Interviewer: Which surface does this antibody Fv cover on its target, the ferrous iron transporter FeoA-like domain-containing protein from Kandleria vitulina?

The target sequence is MNMMPINLCHENEVVTVRKIKGKDLIRNHLNELGFVEGSTVKVVSKSGNSVILQVKESRVALDATMAKRVLV

The starting design is VH: QVQLQESGPGLVKPSETLSLTCTVSGGSILSRSSALGWIRQPPGKGLEWIGSIYASGITSYNPSLKSRVTISVDTSKNQFSLKMNSMTAADTAVYYCARLELIVDDDDDSDMGYAIDYWGQGTLVTVSS VL: QSALTQPPSVSGAPGQRVAISCTGSSADVENLDDIHWYQQLPRTAPKLLIYGASKRASGVPDRFSGSQSGTSASLVITGLQPEDEADYFCQSWDSNNLILVFGTGTKVTVL

The predicted pose of the binder on its target:
Amino acid sequence: MNMMPINLCHENEVVTVRKIKGKDLIRNHLNELGFVEGSTVKVVSKSGNSVILQVKESRVALDATMAKRVLV
Amino acid sequence: QVQLQESGPGLVKPSETLSLTCTVSGGSILSRSSALGWIRQPPGKGLEWIGSIYASGITSYNPSLKSRVTISVDTSKNQFSLKMNSMTAADTAVYYCARLELIVDDDDDSDMGYAIDYWGQGTLVTVSS
Amino acid sequence: QSALTQPPSVSGAPGQRVAISCTGSSADVENLDDIHWYQQLPRTAPKLLIYGASKRASGVPDRFSGSQSGTSASLVITGLQPEDEADYFCQSWDSNNLILVFGTGTKVTVL
């Protein structure tokens, strides 16, 4: 296994989503925000326990409870 | 097979800085799913996590120690290090370096976490007063 | 800071079953992250025994098993052997705060 939670990535990293961890509701929510396997995501900035991510044309803020579920 | 070996002084004077190095052999020092850590154990007592450094270079430290701890990695030498300032008698312990691996359960839900898959043999650090 | 509580000691005769609990007690933790278990034989470094709550590390005999539910985990040793006399530690990783937490440790004595 060669993955890490996206909230452990450095600012300005560009990563590819490898897996989304979570129950159906949480997985579907992250999928609707654009986090699906194979998606490219940029780590724009980090503040406290939150990360701002660029997914396609949108910037999305995730707290640690959600960001940790995005494995890259 | 991956092996870890601590090196550094066994005796430190009060108020001075502890500096330990861990050399990793038999594999790469960090993969994307791994992290490197330091743990200590006072004689006859339990295990205390000091801190970790992740593949990205992000560090995390035990809140009770964070003001005086620094962990760094030198990938060119397959080594990582611990510096701990302001040592006291309470810091006398066996110090272990460790490699951590991310465990991800495929079965559903949010359960995942780092486990320690390799430990160094440990080095006793005594703080003489 | 999260804490994991274990009984200080348990004992059993050879061939018997012993169980070691590992319980999260912090008000900040609603669900226990995956628990891993380590065996520390006298005067040696710990080694990984059980990971991901229930998976045995390479070379670990079938008599060691782990389980986890809610805020508690358990390590069970069946068919207790003299060489199982050791200290046992549970461990979790707080994924929200990036903190590694060890249990208080349990000494297993074989009578």
């Amino acid at each position: 296994m060669n993955m890490m939670p996206i909230n452990l990535c450095h600012e300005n990293e560009v990563v590819t989503v490898r897996k989304i961890k979570g129950k159906d509701l949480i997985r579907n929510h992250l999928n609707e925000l654009g986090f699906v396997e194979g998606s490219t995501v940029k780590v724009v900035s980090k503040s406290g326990n939150s990360v701002i991510l660029q997914v396609k044309e949108s910037r999305v803020a995730l707290d640690a409870t959600m960001a940790k579920r995005v494995l890259v | 097979q991956v092996q870890l070996q601590e090196s550094g002084p066994g005796l430190v004077k009060p108020s001075e800085t502890l500096s330990l190095t861990c050399t990793v052999s038999g594999g790469s020092i960090l993969s994307r799913s791994s992290a490197l850590g330091w743990i200590r154990q006072p004689p006859g007592k339990g295990l205390e996590w000091i801190g970790s450094i992740y593949a990205s270079g992000i560090t995390s430290y035990n809140p009770s120690l964070k003001s005086r701890v620094t962990i760094s990695v030198d990938t060119s030498k397959n080594q990582f290090s611990l510096k701990m300032n302001s040592m006291t008698a309470a810091d006398t312990a066996v110090y272990y370096c460790a490699r951590l691996e991310l465990i991800v359960d495929d079965d559903d839900d949010s359960d995942m976490g780092y486990a320690i898959d390799y430990w160094g043999q440990g080095t006793l650090v005594t703080v003489s007063s | 800071q999260s804490a994991l509580t274990q009984p200080p000691s348990v004992s059993g005769a050879p061939g018997q079953r012993v169980a070691i609990s590992c319980t999260g007690s912090s008000a900040d933790v609603e669900n226990l992250d995956d628990i891993h278990w380590y065996q520390q034989l006298p005067r040696t470094a710990p080694k990984l025994l059980i990971y991901g709550a229930s998976k045995r590390a390479s070379g670990v005999p079938d008599r060691f098993s782990g389980s986890q539910s809610g805020t508690s985990a358990s390590l069970v040793i069946t068919g207790l052997q003299p060489e199982d006399e050791a200290d046992y530690f549970c461990q979790s990783w707080d994924s929200n705060n990036l903190i590694l937490v060890f249990g208080t440790g349990t000494k297993v004595t074989v009578l």

Designer: It covers a largely hydrophobic patch at the target's N-terminus and neighboring C-terminus, bordered by lysines. Every structure and binding effect here is computed, not measured. Numbering runs sequentially along each chain. Binder residues carry VH or VL, and all others are the target's.

Interviewer: The first trial mutates VH leucine 102 to methionine. That CDR-H3 leucine only grazes Met1, Met3, Met4 and Pro5. What happens?

Designer: The mutation is predicted to impair binding, so the starting design remains the incumbent, the best so far. Methionine settles against Pro5, but VL Asn96 loses its hydrogen bond to Lys68. The more flexible side chain may fit less well.

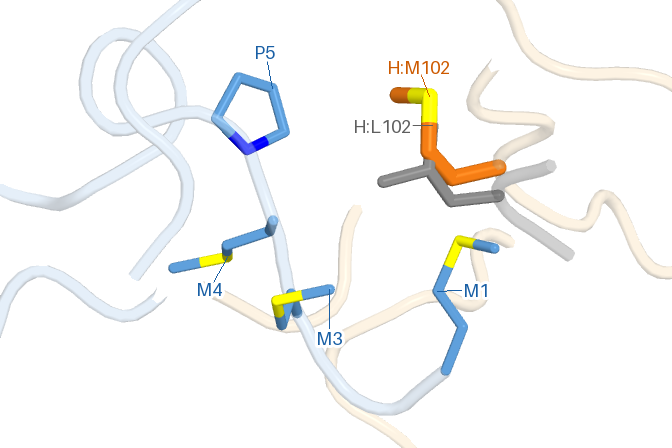
VH leucine 102 to methionine, with the old side chain gray, the new one orange, and target Met1, Met3, Met4 and Pro5 blue. Dashes in these pictures mark polar contacts in a single prediction; the description keeps to bonds found in a majority of the models.

Interviewer: What about VH arginine 32 to threonine with VH isoleucine 58 to serine?

Designer: The CDR-H1 arginine lies along Asn2, Met3 and Met4, hydrogen-bonding to Asn2 and the Val72 backbone, while the CDR-H2 isoleucine rests on His10. The modelled interface deteriorates sharply. Threonine keeps the N-terminal contacts but misses Val72, and serine trades His10 for a bond to the Leu8 backbone. Either mutation could be responsible.

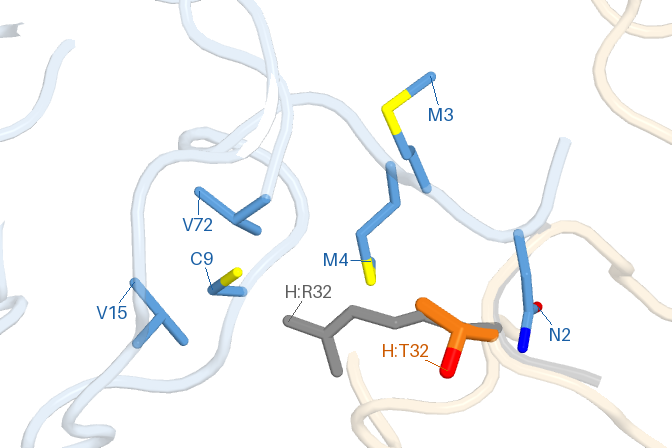
VH arginine 32 to threonine, beside target Asn2, Met3, Met4 and Val72.

Interviewer: And VH leucine 102 to asparagine, at that loose contact with the N-terminus?

Designer: It is inferior by the score. Asparagine only skims the patch, and VH Met112 loses contact with Pro5 and Lys68, although Lys68 gains salt bridges. A polar amide probably suits these hydrophobic surroundings poorly.

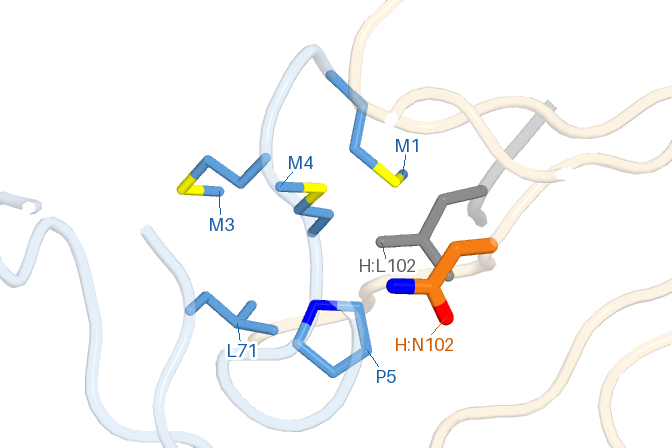
VH leucine 102 to asparagine, near target Met3, Met4, Pro5 and Leu71.

Interviewer: In CDR-H2, VH Tyr54 leans on Leu8. How does VH tyrosine 54 to isoleucine fare?

Designer: It is predicted to impair binding greatly. Isoleucine still meets Leu8, but VL Trp93 no longer does, and VL Asn96 releases Lys68. The broad ring may help seat both chains around Leu8.

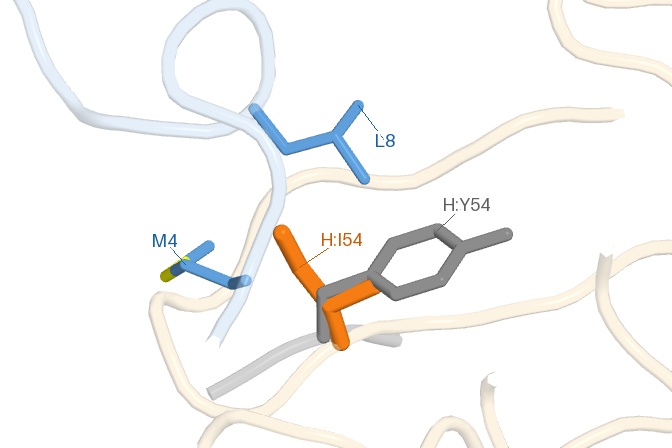
VH tyrosine 54 to isoleucine, with target Met4 and Leu8.

Interviewer: Next comes VH arginine 32 to histidine with VL serine 95 to arginine. The original arginine reaches Val72, and the CDR-L3 serine hydrogen-bonds to Lys68. What follows?

Designer: The pair is far inferior by the score. No reliable binding arrangement emerges, so contacts cannot explain the result or separate the mutations.

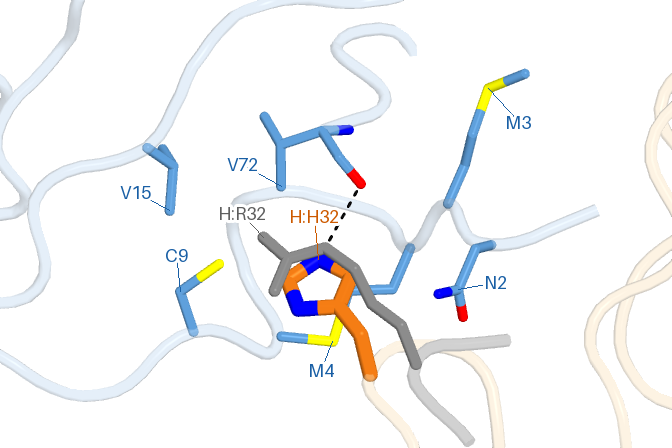
VH arginine 32 to histidine, near target Asn2, Met3, Met4 and Val72.

Interviewer: What of VH methionine 112 to proline with VH aspartate 117 to leucine, both in CDR-H3?

Designer: The methionine touches Pro5, Lys68 and Leu71, while the aspartate has no lasting target contact. The modelled interface improves, and both mutations enter the incumbent. Proline sits against Lys21 and Leu71, leucine stays off the target, and VH Asp105 gains a salt bridge to Lys21. Proline may stiffen the loop usefully, but its contribution is not isolated.

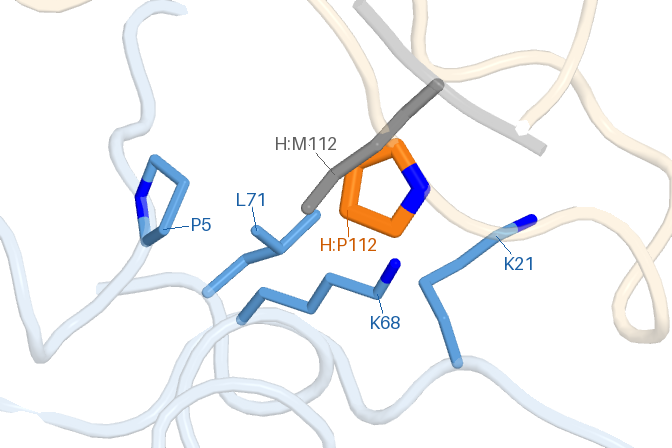
VH methionine 112 to proline, among target Pro5, Lys21, Lys68 and Leu71.

Interviewer: How about VH arginine 32 to alanine alone, where the arginine spans Asn2 through Met4 and bonds to Val72?

Designer: Predicted binding is severely impaired. Alanine holds Asn2 but loses Met3, Met4 and Val72. This suggests that arginine's long stem and hydrogen-bonding tip bridge the target's two ends.

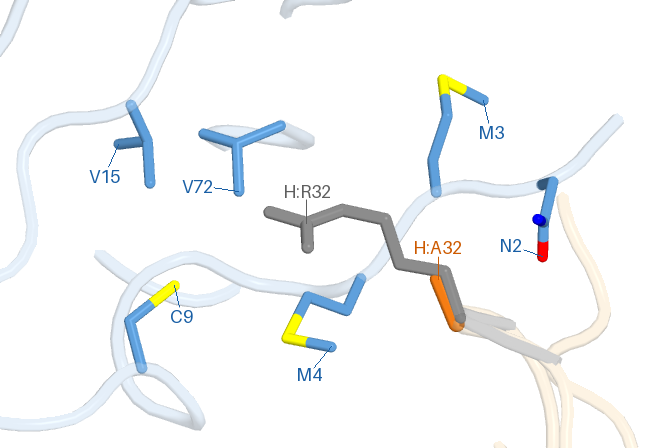
VH arginine 32 to alanine, beside target Asn2, Met3, Met4 and Val72.

Interviewer: In CDR-L3, VL Asn96 now rests on Ala64. What does VL asparagine 96 to tryptophan do?

Designer: It is about level by the score, so the incumbent stays. Tryptophan hydrogen-bonds to Asn49 and spreads over Asp63, Ala64 and Thr65. The cost of stripping water from this rather polar surface may cancel the added contact.

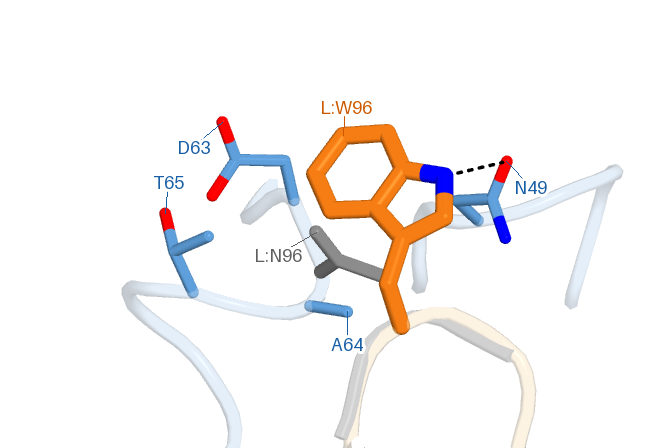
VL asparagine 96 to tryptophan, with target Asn49, Asp63, Ala64 and Thr65.

Interviewer: And VH serine 56 to asparagine with VL asparagine 96 to phenylalanine?

Designer: The CDR-H2 serine hydrogen-bonds to Leu8 and His10, and VL Asn96 touches Ala64. Predicted binding is essentially unchanged, and neither mutation is kept. The new asparagine retains those bonds and adds packing against Met4 and His10, while phenylalanine covers Asn49, Ala64 and Thr65. Losing the salt bridge from VH Asp105 to Lys21 may offset these gains.

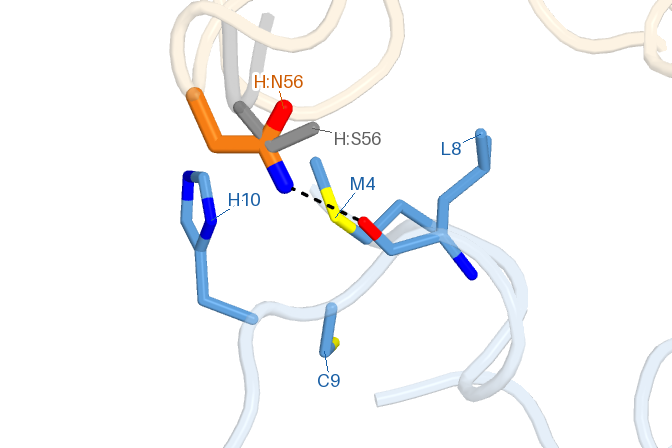
VH serine 56 to asparagine, near target Met4, Leu8, Cys9 and His10.

Interviewer: Take VH leucine 102 to valine with VH aspartate 107 to glutamine. The leucine now meets Pro5, and the aspartate's backbone bonds to Lys21. What is the result?

Designer: The modelled interface deteriorates markedly. Valine scarcely reaches Pro5, and although glutamine keeps the backbone bond, VH Val104 loses Lys21. Shorter reach or less negative charge near the lysines could each contribute.

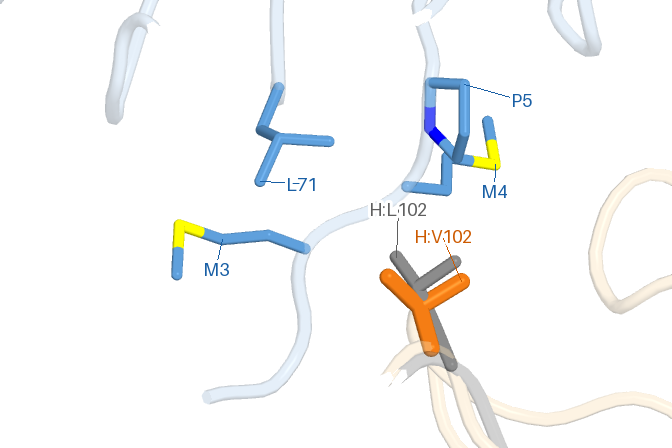
VH leucine 102 to valine, with target Met3, Met4, Pro5 and Leu71.

Interviewer: What about VL asparagine 96 to arginine, at the Ala64 contact?

Designer: It is superior by the score and becomes the incumbent. Arginine simply rests on Ala64 too, so the contacts do not explain the gain. Attraction to nearby Asp63 is one possibility.

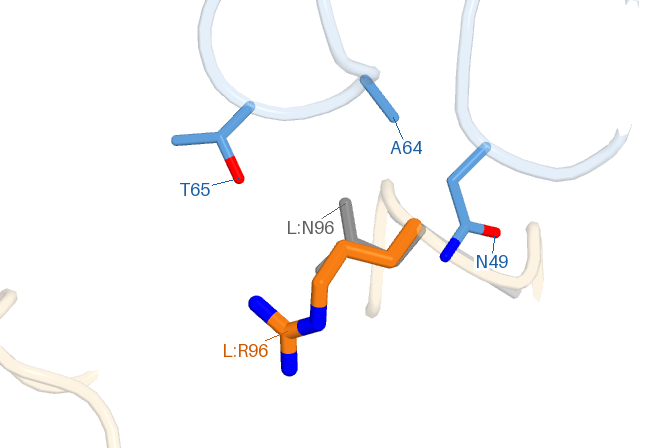
VL asparagine 96 to arginine, beside target Asn49, Ala64 and Thr65.

Interviewer: How does VH arginine 32 to phenylalanine fare with VL serine 95 to asparagine?

Designer: The arginine still links the N-terminus to Val72, close to the like-charged Arg18, and the serine touches Lys68. The pair is predicted to impair binding heavily. Phenylalanine lies against Asn2, Met3, Met4 and Val72, and asparagine keeps Lys68. The ring cannot hydrogen-bond to Val72, a plausible cause, though the VL mutation may contribute.

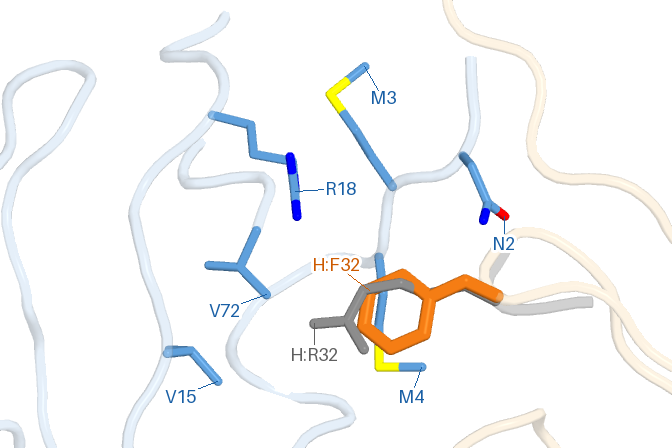
VH arginine 32 to phenylalanine, among target Asn2, Met3, Met4, Arg18 and Val72.

Interviewer: And VH serine 31 to threonine, where CDR-H1 just brushes Asn2?

Designer: The result is comparable by the score, and serine stays. Threonine also only brushes Asn2, so its extra methyl probably has little to engage.

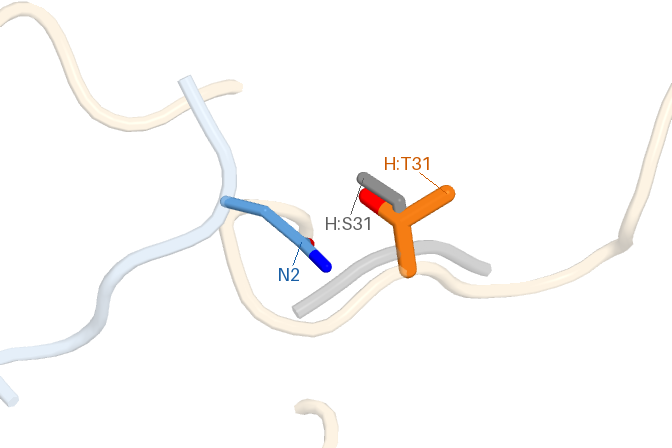
VH serine 31 to threonine, next to target Asn2.

Interviewer: Consider VH alanine 55 to serine with VL serine 95 to alanine. The CDR-H2 alanine grazes Met4, and the VL serine contacts Lys68. What happens?

Designer: Together they are predicted to improve binding, and both join the incumbent. Each new residue touches what its predecessor does, leaving the gain unexplained and neither mutation singled out.

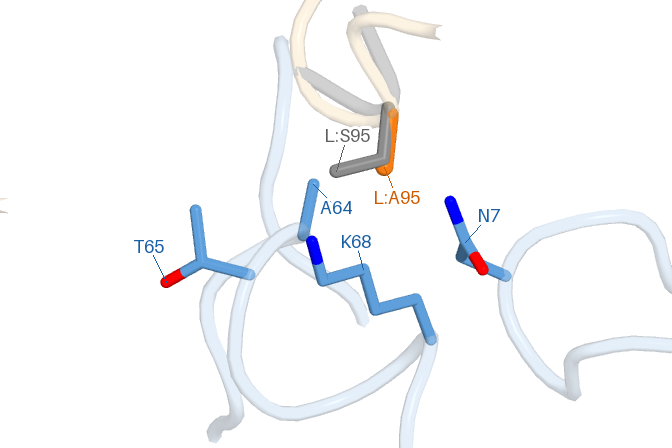
VL serine 95 to alanine, with target Asn7, Ala64, Thr65 and Lys68.

Interviewer: What of VH leucine 102 to tyrosine with VH proline 112 to glutamate? The leucine sits on Pro5, and the proline on Lys21 and Leu71.

Designer: That design is far inferior by the score. Tyrosine reaches Pro5 and Leu71, but glutamate leaves Leu71 and hardly meets Lys21. Contacts also shift in CDR-H1. The ring's bulk or the loss of proline's rigidity may disturb the fit.

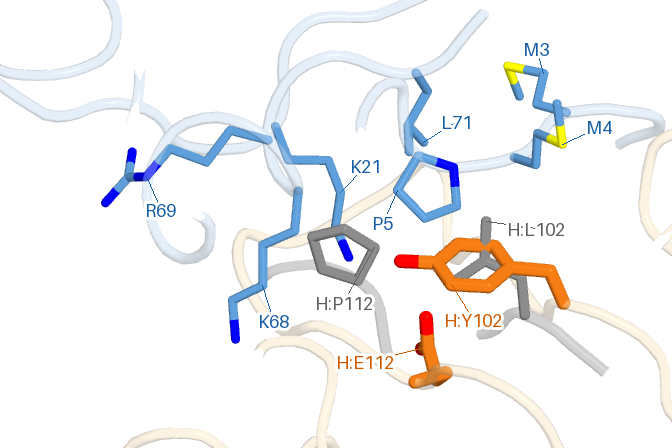
VH leucine 102 to tyrosine and VH proline 112 to glutamate, near target Pro5, Lys21, Lys68 and Leu71.

Interviewer: And VH serine 110 to tryptophan with VH proline 112 to aspartate? The serine skims Lys21 and Gly22, while the proline holds Lys21 and Leu71.

Designer: The modelled interface deteriorates greatly. Tryptophan finds no stable contact, and aspartate only grazes Lys21. The backbone bonds from VH Asp107 to Lys21 and VH Asp108 to Gly22 disappear, suggesting that one or both mutations reshape the loop.

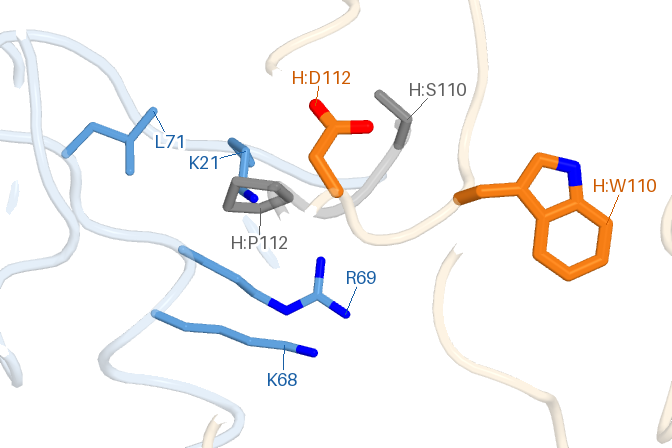
VH proline 112 to aspartate and VH serine 110 to tryptophan, with target Lys21, Lys68, Arg69 and Leu71.

Interviewer: Which design is best overall?

Designer: The one carrying VH Ser55, VH Pro112, VH Leu117, VL Ala95 and VL Arg96. It is far superior to the start by the score, and its interface is confidently predicted.

Its sequence is VH: QVQLQESGPGLVKPSETLSLTCTVSGGSILSRSSALGWIRQPPGKGLEWIGSIYSSGITSYNPSLKSRVTISVDTSKNQFSLKMNSMTAADTAVYYCARLELIVDDDDDSDPGYAILYWGQGTLVTVSS VL: QSALTQPPSVSGAPGQRVAISCTGSSADVENLDDIHWYQQLPRTAPKLLIYGASKRASGVPDRFSGSQSGTSASLVITGLQPEDEADYFCQSWDARNLILVFGTGTKVTVL

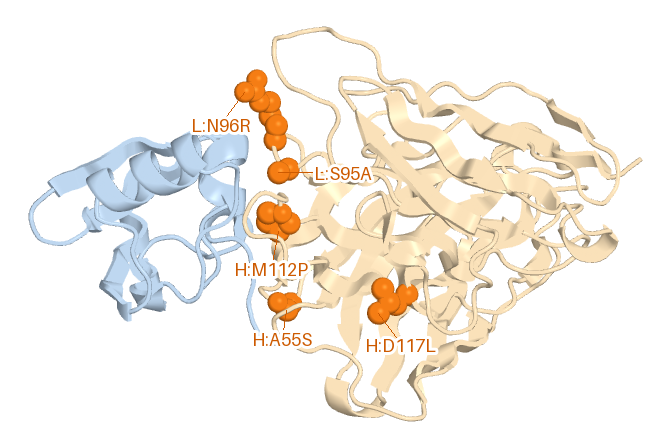
The final complex, with the target pale blue, the binder pale orange, and side chains that differ from the start as orange spheres.

Interviewer: So what does this target want from a binder?

Designer: The predictions favor arginine at VH 32, long enough to lie along the N-terminus and hydrogen-bond to Val72. On the hydrophobic patch, they favor tyrosine's ring at VH 54 against Leu8 and leucine's shape at VH 102 against Pro5.

Around that patch, they favor complementary charge. In the final model, VH Asp105 pairs with Lys21, VH Asp109 with Arg27, and VH Asp111 with Lys68 and Arg69. VL Asp33 also meets Lys68, while VL Arg96 forms a salt bridge with Asp63. Proline at VH 112 and a small residue at VL 95 look suitable, though that evidence comes from paired mutations.

The predictions argue against replacing VH Arg32, VH Tyr54 or VH Leu102 and, less certainly, against an acidic residue at VH 112. Large aromatics at VL 96 cover more of the target without a predicted gain in binding.